# Side-chain recognition of a DapH/DapD/GlmU-related protein

The target is a DapH/DapD/GlmU-related protein from Flavobacteriales.

Target sequence: MTFIDRIKRRLSTLYWSFRGVEIGTNSAINPGVDIWNPKTASIGQNSNLGKNVSIYCGKNGSFTLGDGSHIAPFGYLLIDNNDCSIGSKVAVGPFCTFVCHSNSIKGNSKFFAENYSDGGIEIGNNVFIGAQCTILPGAQIDDNVVIASNSVVRGILKSGFVYGGTPVKMIKPISE

Starting minibinder: SKEKYKKELKEFKKELKAGFERQEEKIKNANKSPKQKAPELRLLKEMRKAAEAILKEFEEELE

Computed backbone of the complex, before any changes:
């Protein structure tokens, strides 16, 4: 990272702090990040939002990132009026999409564009999410989970395992 | 070298200053009352002061 890039990172973080994002010590929000309703967002200590991460909360939604965690560049979070929480010591790979608010094939309208479903996302501590993963509405990822790159996550992922696939399946224990 | 970084910082400070001045002019020229503009101008001034303090930290790093 160049000398000027270090300055830009500090100024970007300052900007979002003034916009109302709660930002813990030694944390950064890199340039190109876009955050809707910044007062609904909180990041802990020693945590980073990568370049060009997008966080789209509604007024009644929330985004929380714990301590010692990061979202790599080009993360895309469609939260709307849901809660998306990511715990501490979490590494999220680049180009991951978190979807709390989605169009639905079920609903009162015959037009898919007019039907929606919602579900929050809850991710525990010490989680590694590989690049280009999609996390679907209502996903719950327990502590100590690894998700292989290019996976689609739905449902509840139990602690202590590596998951992968579309949709994810348990592959093996982490200790092996 | 430190001399290269000092030159880059000087150029960046000029660009940043110009950016704050453009934003200030944009607020002053908006179709709003002075009462509506005042809090926006105060926030911009506070942001500029904080940004300049950050730049001073980097200047001191270069000595």
């Amino acid at each position: 990272m160049t000398f000027i890039d270090r300055i830009k990172r500090r100024l970007s973080t300052l900007y979002w702090s003034f916009r109302g994002v709660e930002i813990g010590t030694n944390s950064a929000i890199n340039p190109g990040v876009d955050i809707w309703n910044p007062k609904t967002a909180s990041i802990g200590q020693n945590s980073n939002l990568g370049k060009n991460v997008s966080i789209y909360c509604g007024k009644n939604g929330s985004f929380t990132l714990g301590d010692g965690s990061h979202i790599a560049p080009f993360g895309y979070l469609l939260i709307d009026n849901n809660d998306c929480s990511i715990g501490s010591k979490v590494a999220v790979g680049p180009f991951c999409t978190f979807v709390c608010h989605s169009n639905s094939i079920k609903g009162n309208s015959k037009f898919f564009a007019e039907n929606y479903s919602d579900g929050g996302i809850e991710i525990g501590n010490n989680v590694f999410i590989g690049a280009q993963c999609t996390i679907l509405p209502g996903a719950q990822i327990d502590d100590n989970v690894v998700i292989a790159s290019n996976s689609v996550v739905r449902g509840i992922l139990k602690s202590g395992f590596v998951y992968g696939g579309t949709p994810v399946k348990m592959i093996k224990p982490i200790s092996e | 070298s430190k001399e290269k970084y000092k030159k880059e910082l000087k150029e960046f400070k000029k660009e940043l200053k110009a950016g704050f001045e453009r934003q200030e002019e944009k607020i002053k020229n908006a179709n709003k009352s002075p009462k509506q503009k005042a809090p926006e101008l105060r926030l911009l001034k506070e942001m500029r002061k904080a940004a300049e303090a950050i730049l001073k930290e980097f200047e001191e790093e270069l000595e």

Every structure here is predicted, and every verdict on binding is computed from those structures rather than measured.

## Binder position 58 and its surroundings

Should Glu8→Tyr + Leu55→Ala + Phe58→Trp be made in the binder, recognition of the target is predicted to deteriorate sharply. In the reference, for now the starting design, Glu8 meets target Ile4, Leu55 meets target Ile7, and Phe58 lies against target Phe3, Arg6, Ile7 and Arg10. The mutant cannot be placed reliably. Larger rings may crowd the interface while alanine leaves a gap.

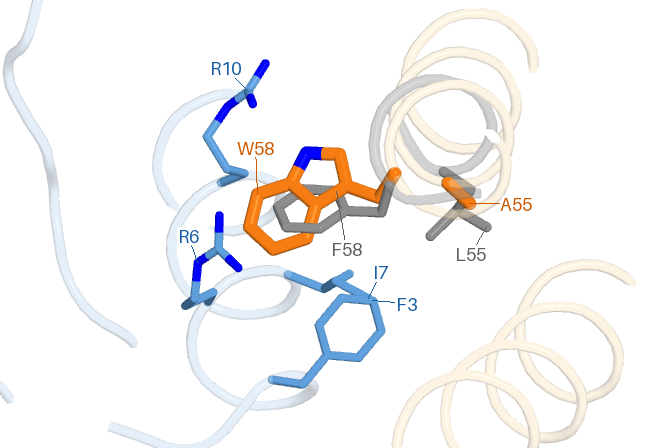
Phe58→Trp and Leu55→Ala laid onto the reference pose near target Phe3, Arg6, Ile7 and Arg10, with old side chains gray, new ones orange and target residues blue. Each close-up shows one of several predicted models, with close polar atoms joined by dashes; the text goes by what most predictions agree on, which may be fewer bonds.

Ala50→Gln + Phe58→Arg + Glu61→Asp: predicted binding falls far below the reference. No dependable pose emerges. Arginine would bring positive charge beside target Arg6 and Arg10, and aspartate shortens the acid that pairs with Arg6. Glutamine adds polar bulk where Ala50 fits against target Leu14 and Phe18.

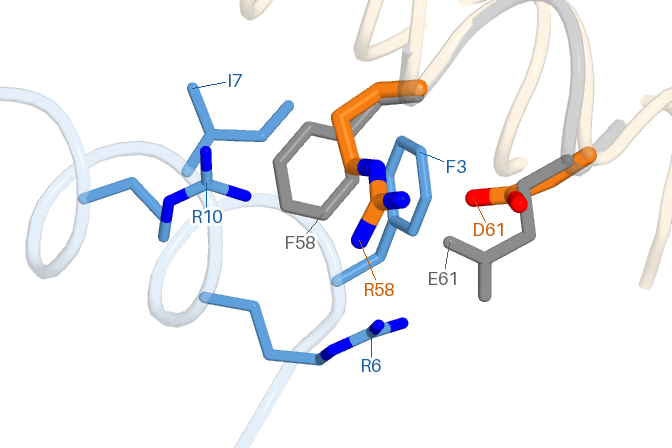
Phe58→Arg and Glu61→Asp overlaid on the reference pose, with target Phe3, Arg6, Ile7 and Arg10.

The model output for Leu16→Lys + Phe58→Ile is impaired binding. Lys16 still reaches target Leu11. Ile58 keeps target Phe3 and Ile7 but loses both arginines, suggesting that a branched chain cannot cover what the ring does. The Glu61 salt bridge and Leu62's contact with Phe3 also disappear, although binder Met47 gains target Tyr15.

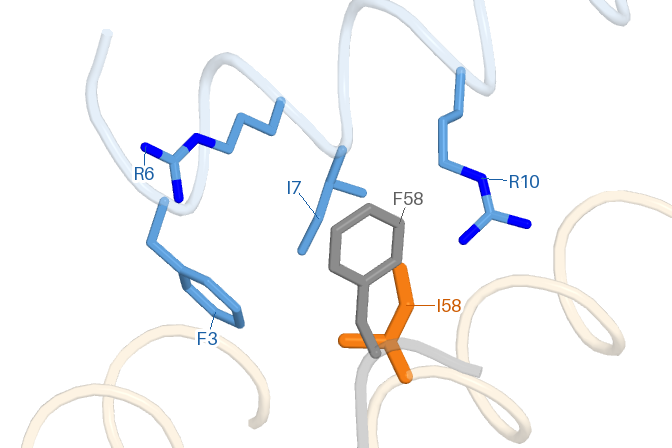
Phe58→Ile with target Phe3, Arg6, Ile7 and Arg10.

Should Glu8→Leu + Phe58→Leu be made, recognition is expected to weaken greatly. Leucine might seem a good partner for target Ile4 and a mild replacement for phenylalanine, yet the mutant's position is uncertain. Hydrophobicity alone apparently does not suffice.

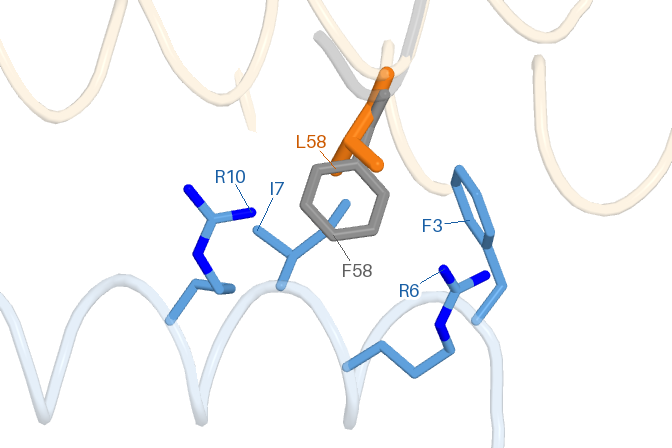
Phe58→Leu overlaid on the reference pose, with target Phe3, Arg6, Ile7 and Arg10.

Phe12→Ile + Ile54→Val + Phe58→Leu: modelled binding deteriorates severely. In the reference, Phe12 spans target Ile4, Ile7, Lys8 and Leu11, and Ile54 touches target Arg10, Leu11 and Leu14. Each mutation shrinks a central nonpolar side chain, which plausibly explains why no convincing complex forms.

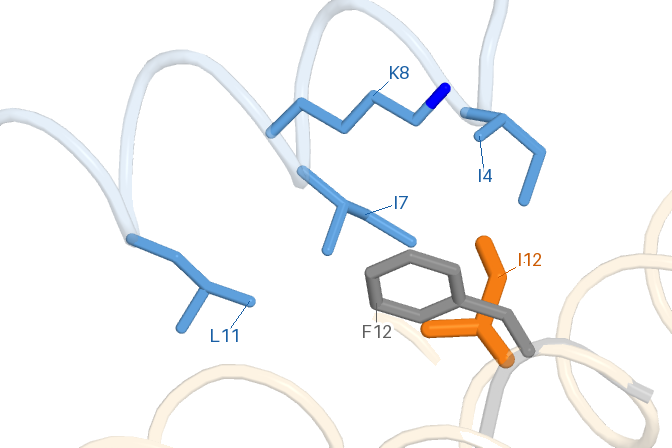
Phe12→Ile overlaid on the reference pose, with target Ile4, Ile7, Lys8 and Leu11.

## Along the binder's second helix

For Leu43→Ile + Leu62→Met, the model reports impaired binding. These positions lie at opposite ends of the interface. Met62 preserves the contact with target Phe3, whereas Ile43 only grazes target Phe18, which leucine meets fully. Branching nearer the backbone may cost reach, though the mutations are not tested separately.

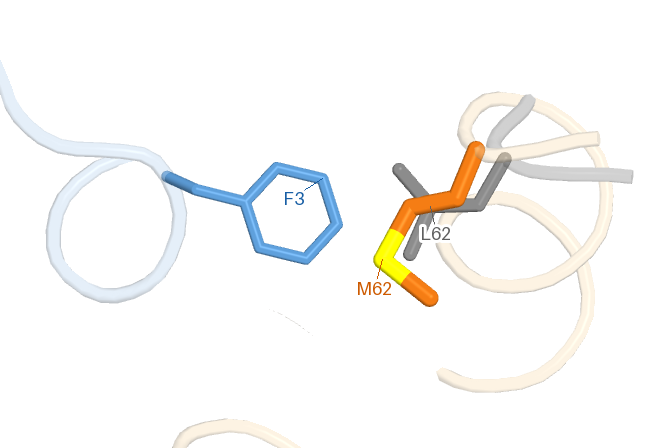
Leu62→Met beside target Phe3.

With Ile54→Ser + Glu57→Tyr + Phe58→Asn, recognition is predicted to deteriorate markedly. All three original residues engage target Arg10, Glu57 through a salt bridge and the others through packing. The mutant gives up both the charge and the nonpolar surface, and has no trustworthy pose.

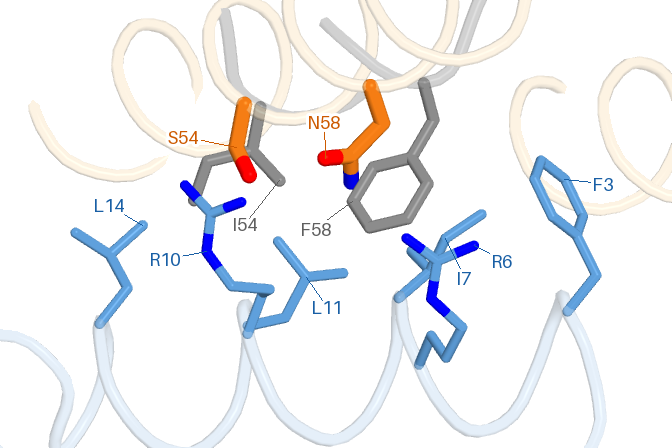
Phe58→Asn and Ile54→Ser overlaid on the reference pose, with target Phe3, Arg6, Ile7, Arg10, Leu11 and Leu14.

Leu16→Met + Ala51→Leu + Glu61→Asp: computed binding drops steeply against the reference. Methionine is a modest change beside target Leu11. Ala51 only brushes target Leu11 and Leu14, but that need not mean there is room for leucine, and Asp61 may fall short of target Arg6. Without a reliable pose, these remain conjectures.

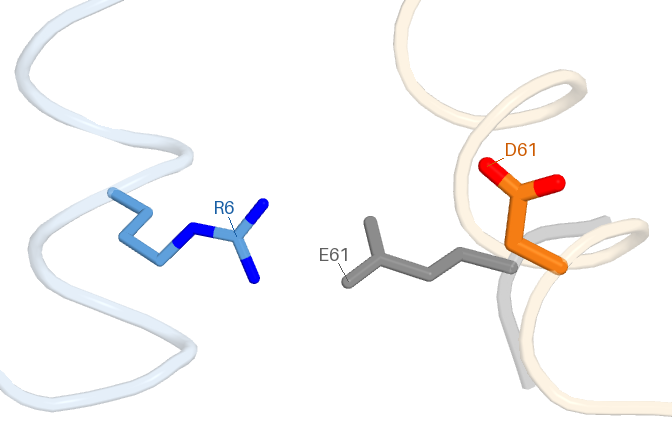
Glu61→Asp overlaid on the reference pose beside target Arg6.

The output for Tyr5→Ile + Met47→Val + Phe58→His is greatly impaired predicted binding. The mutations alter Tyr5's contact with target Phe3 and Met47's with target Phe18, and put a smaller, more polar ring at 58. That ring may cover target Phe3 and Ile7 poorly, but the modelled arrangement is too uncertain to tell.

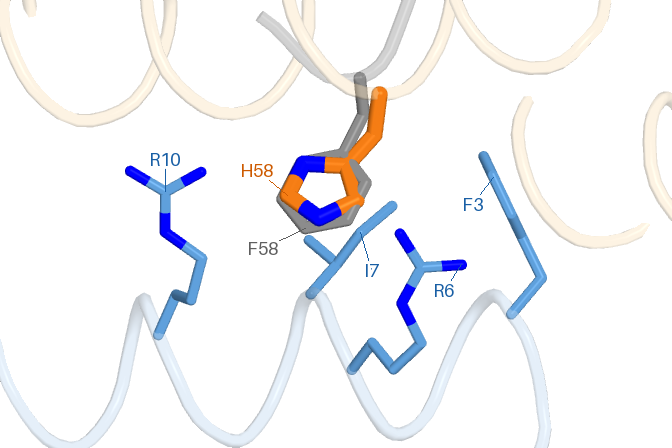
Phe58→His with target Phe3, Arg6, Ile7 and Arg10.

Should Met47→Asn + Leu55→Gln + Leu62→Ser be made, recognition is expected to suffer heavily. Polar groups replace the nonpolar partners of target Phe18, Ile7 and Phe3, respectively, and are probably costly to bury there. Even with Phe58 intact, the model cannot settle on a complex.

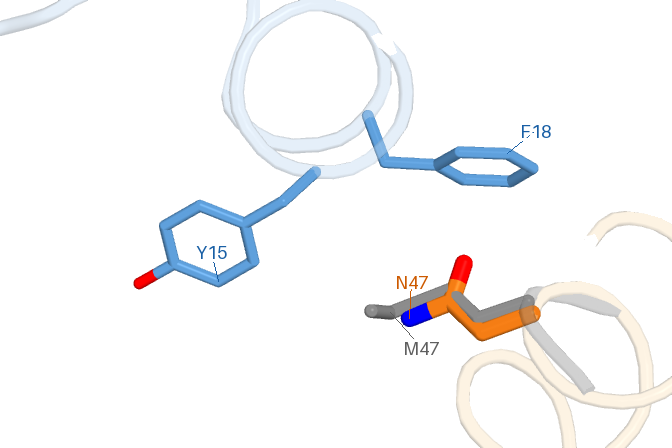
Met47→Asn overlaid on the reference pose, with target Tyr15 and Phe18.

Met47→Val + Phe58→Gln: predicted binding is much poorer than the reference, again without a credible pose. Valine has less reach toward target Phe18 and favors helices less than methionine, while glutamine lacks the ring's broad nonpolar face. No mutant so far has displaced the starting design.

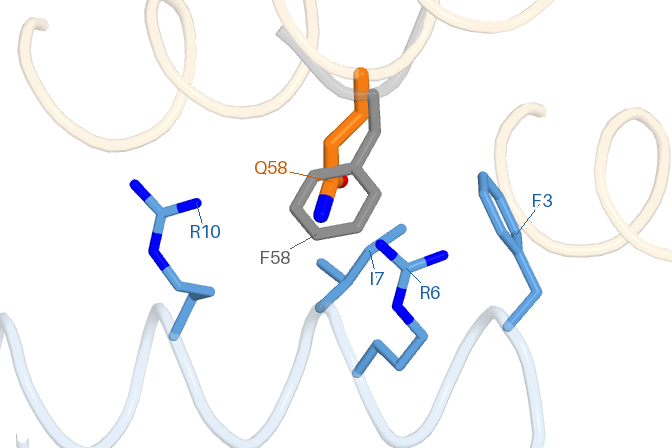
Phe58→Gln overlaid on the reference pose, with target Phe3, Arg6, Ile7 and Arg10.

## The target's Phe18 and Phe3 ends

The model output for Glu8→Gln + Glu46→Ala + Met47→His is improved binding. Gln8 keeps target Ile4, and Ala46 keeps target Phe18. His47 extends methionine's contact with Phe18 to target Leu14 and Tyr15 as well. The ring may suit this aromatic patch, but removing two acids beside nonpolar residues could also help. This mutant becomes the reference.

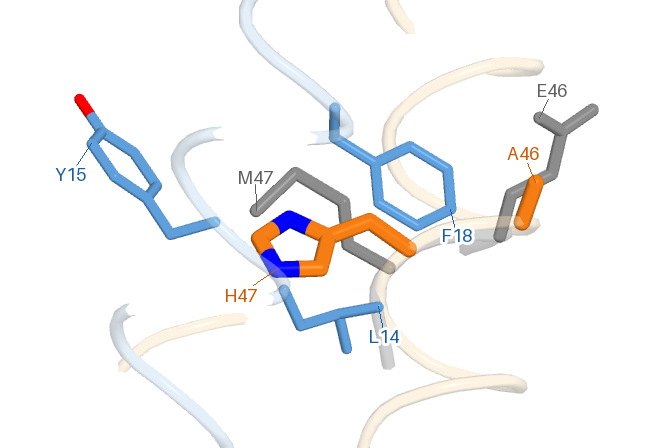
Met47→His and Glu46→Ala with target Leu14, Tyr15 and Phe18.

Should Tyr5→Asn + Leu16→Asn be added, recognition is predicted to improve. Asn5 still meets target Phe3, while Asn16 retains only a glancing touch of leucine's contact with target Leu11. The contacts do not explain the gain, though large hydrophobic residues seem dispensable here. Both mutations are carried into the new reference.

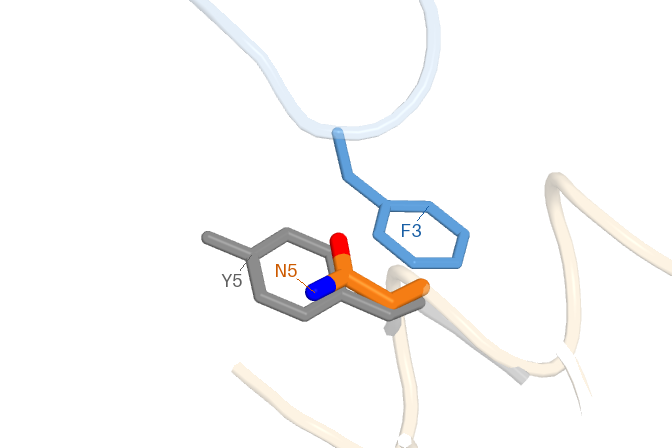
Tyr5→Asn beside target Phe3.

Gln8→Ala + Phe58→Tyr + Leu62→Gly: modelled binding deteriorates versus the reference. Ala8 keeps target Ile4, and Tyr58 keeps all of phenylalanine's partners, but Gly62 scarcely reaches target Phe3. Losing that side chain is the visible cost, although the added hydroxyl or the smaller residue at 8 may contribute.

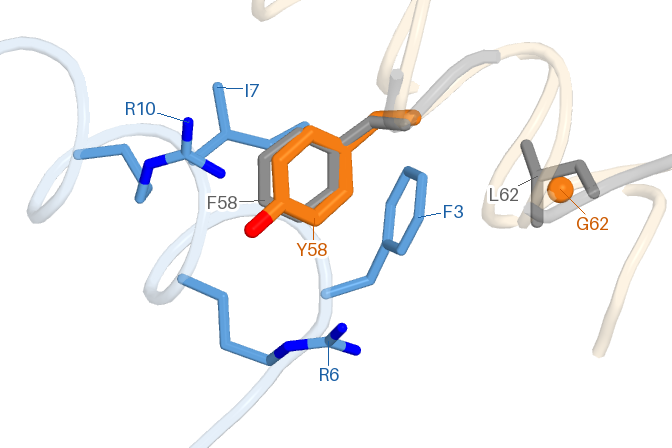
Phe58→Tyr and Leu62→Gly with target Phe3, Arg6, Ile7 and Arg10.

For Ala50→Pro + Leu62→Ile, the model indicates impaired binding. Pro50 still lies against target Leu14 and Phe18, and Ile62 against target Phe3, so the contacts offer no explanation. Proline cannot donate a backbone hydrogen bond and may strain the second helix.

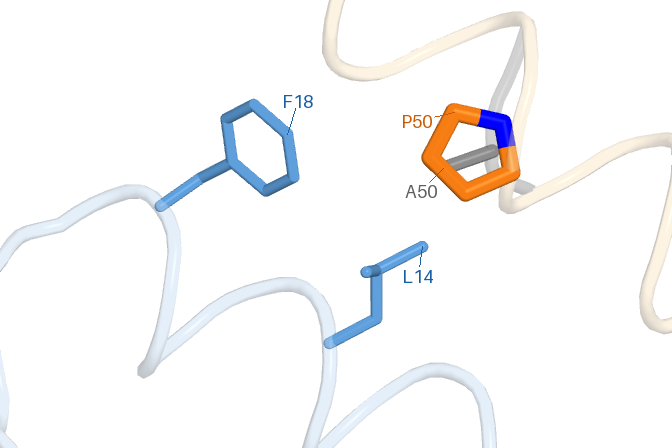
Ala50→Pro with target Leu14 and Phe18.

## Binder position 12 and the salt bridges

With Gln8→Asp + Phe12→Ile + Phe58→Pro, recognition is expected to deteriorate drastically. Asp8 stays against target Ile4, but Ile12 loses target Leu11, and Pro58 loses target Arg6 and Arg10. Both replacements for phenylalanine cover less of the target helix, and proline may also distort the binder's own.

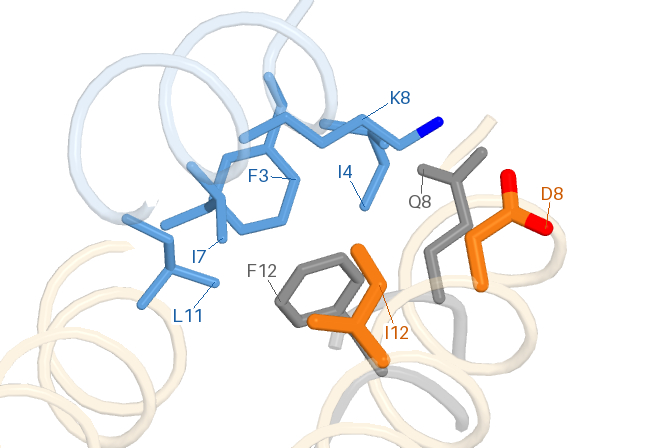
Phe12→Ile and Gln8→Asp with target Phe3, Ile4, Ile7, Lys8 and Leu11.

Phe12→Trp + Glu57→Asp: predicted binding falls far short of the reference. Trp12 retains phenylalanine's partners, whereas Asp57 loses the salt bridge to target Arg10 and finds no stable substitute. The charge is unchanged, so length probably matters, although tryptophan's bulk may share the blame.

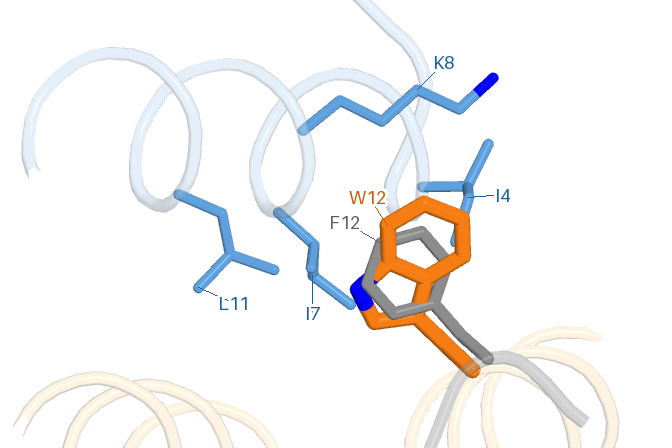
Phe12→Trp with target Ile4, Ile7, Lys8 and Leu11.

The model output for Leu9→Ser + Leu43→Ala + Glu61→Ser is severely impaired binding. Leu9 lightly touches target Phe3 and Ile7, and serine keeps only the former. Ala43 has little hold on target Phe18, and Ser61 exchanges the salt bridge with target Arg6 for a faint contact with Phe3. Both ends of the interface appear to loosen together.

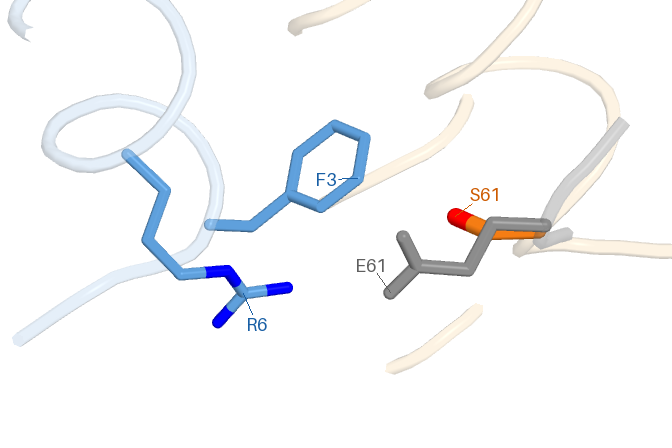
Glu61→Ser with target Phe3 and Arg6.

## What the target asks of a binder

The best design carries Tyr5→Asn + Glu8→Gln + Leu16→Asn + Glu46→Ala + Met47→His. It is predicted to bind far better than the start, with a confidently modelled interface.

Final sequence: SKEKNKKQLKEFKKENKAGFERQEEKIKNANKSPKQKAPELRLLKAHRKAAEAILKEFEEELE

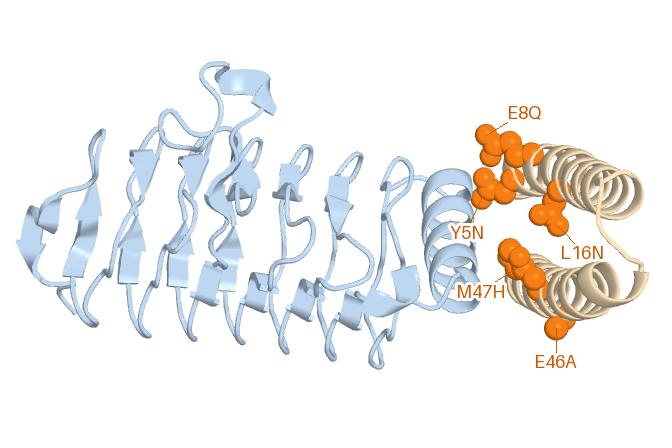
The final complex, with the target pale blue, the binder pale orange and side chains that differ from the start as orange spheres.

The predictions favor a nonpolar core of binder Phe12, Ile54 and Phe58 along the target's helical stripe from Phe3 to Leu14. They also favor glutamates at 57 and 61, long enough to pair with target Arg10 and Arg6. Every mutant altering one of these positions fares worse, though always alongside other mutations.

At one end, the preferred binder keeps Leu62 against target Phe3. At the other, it surrounds target Phe18 with Leu43, small alanines at 46 and 50, and His47, which also reaches Leu14 and Tyr15. Neutral amides are accommodated at binder positions 5, 8 and 16.

The predictions argue against shrinking the core or making it polar, shortening or removing the bridging acids, trimming Leu43 or Leu62, and placing proline in the second helix.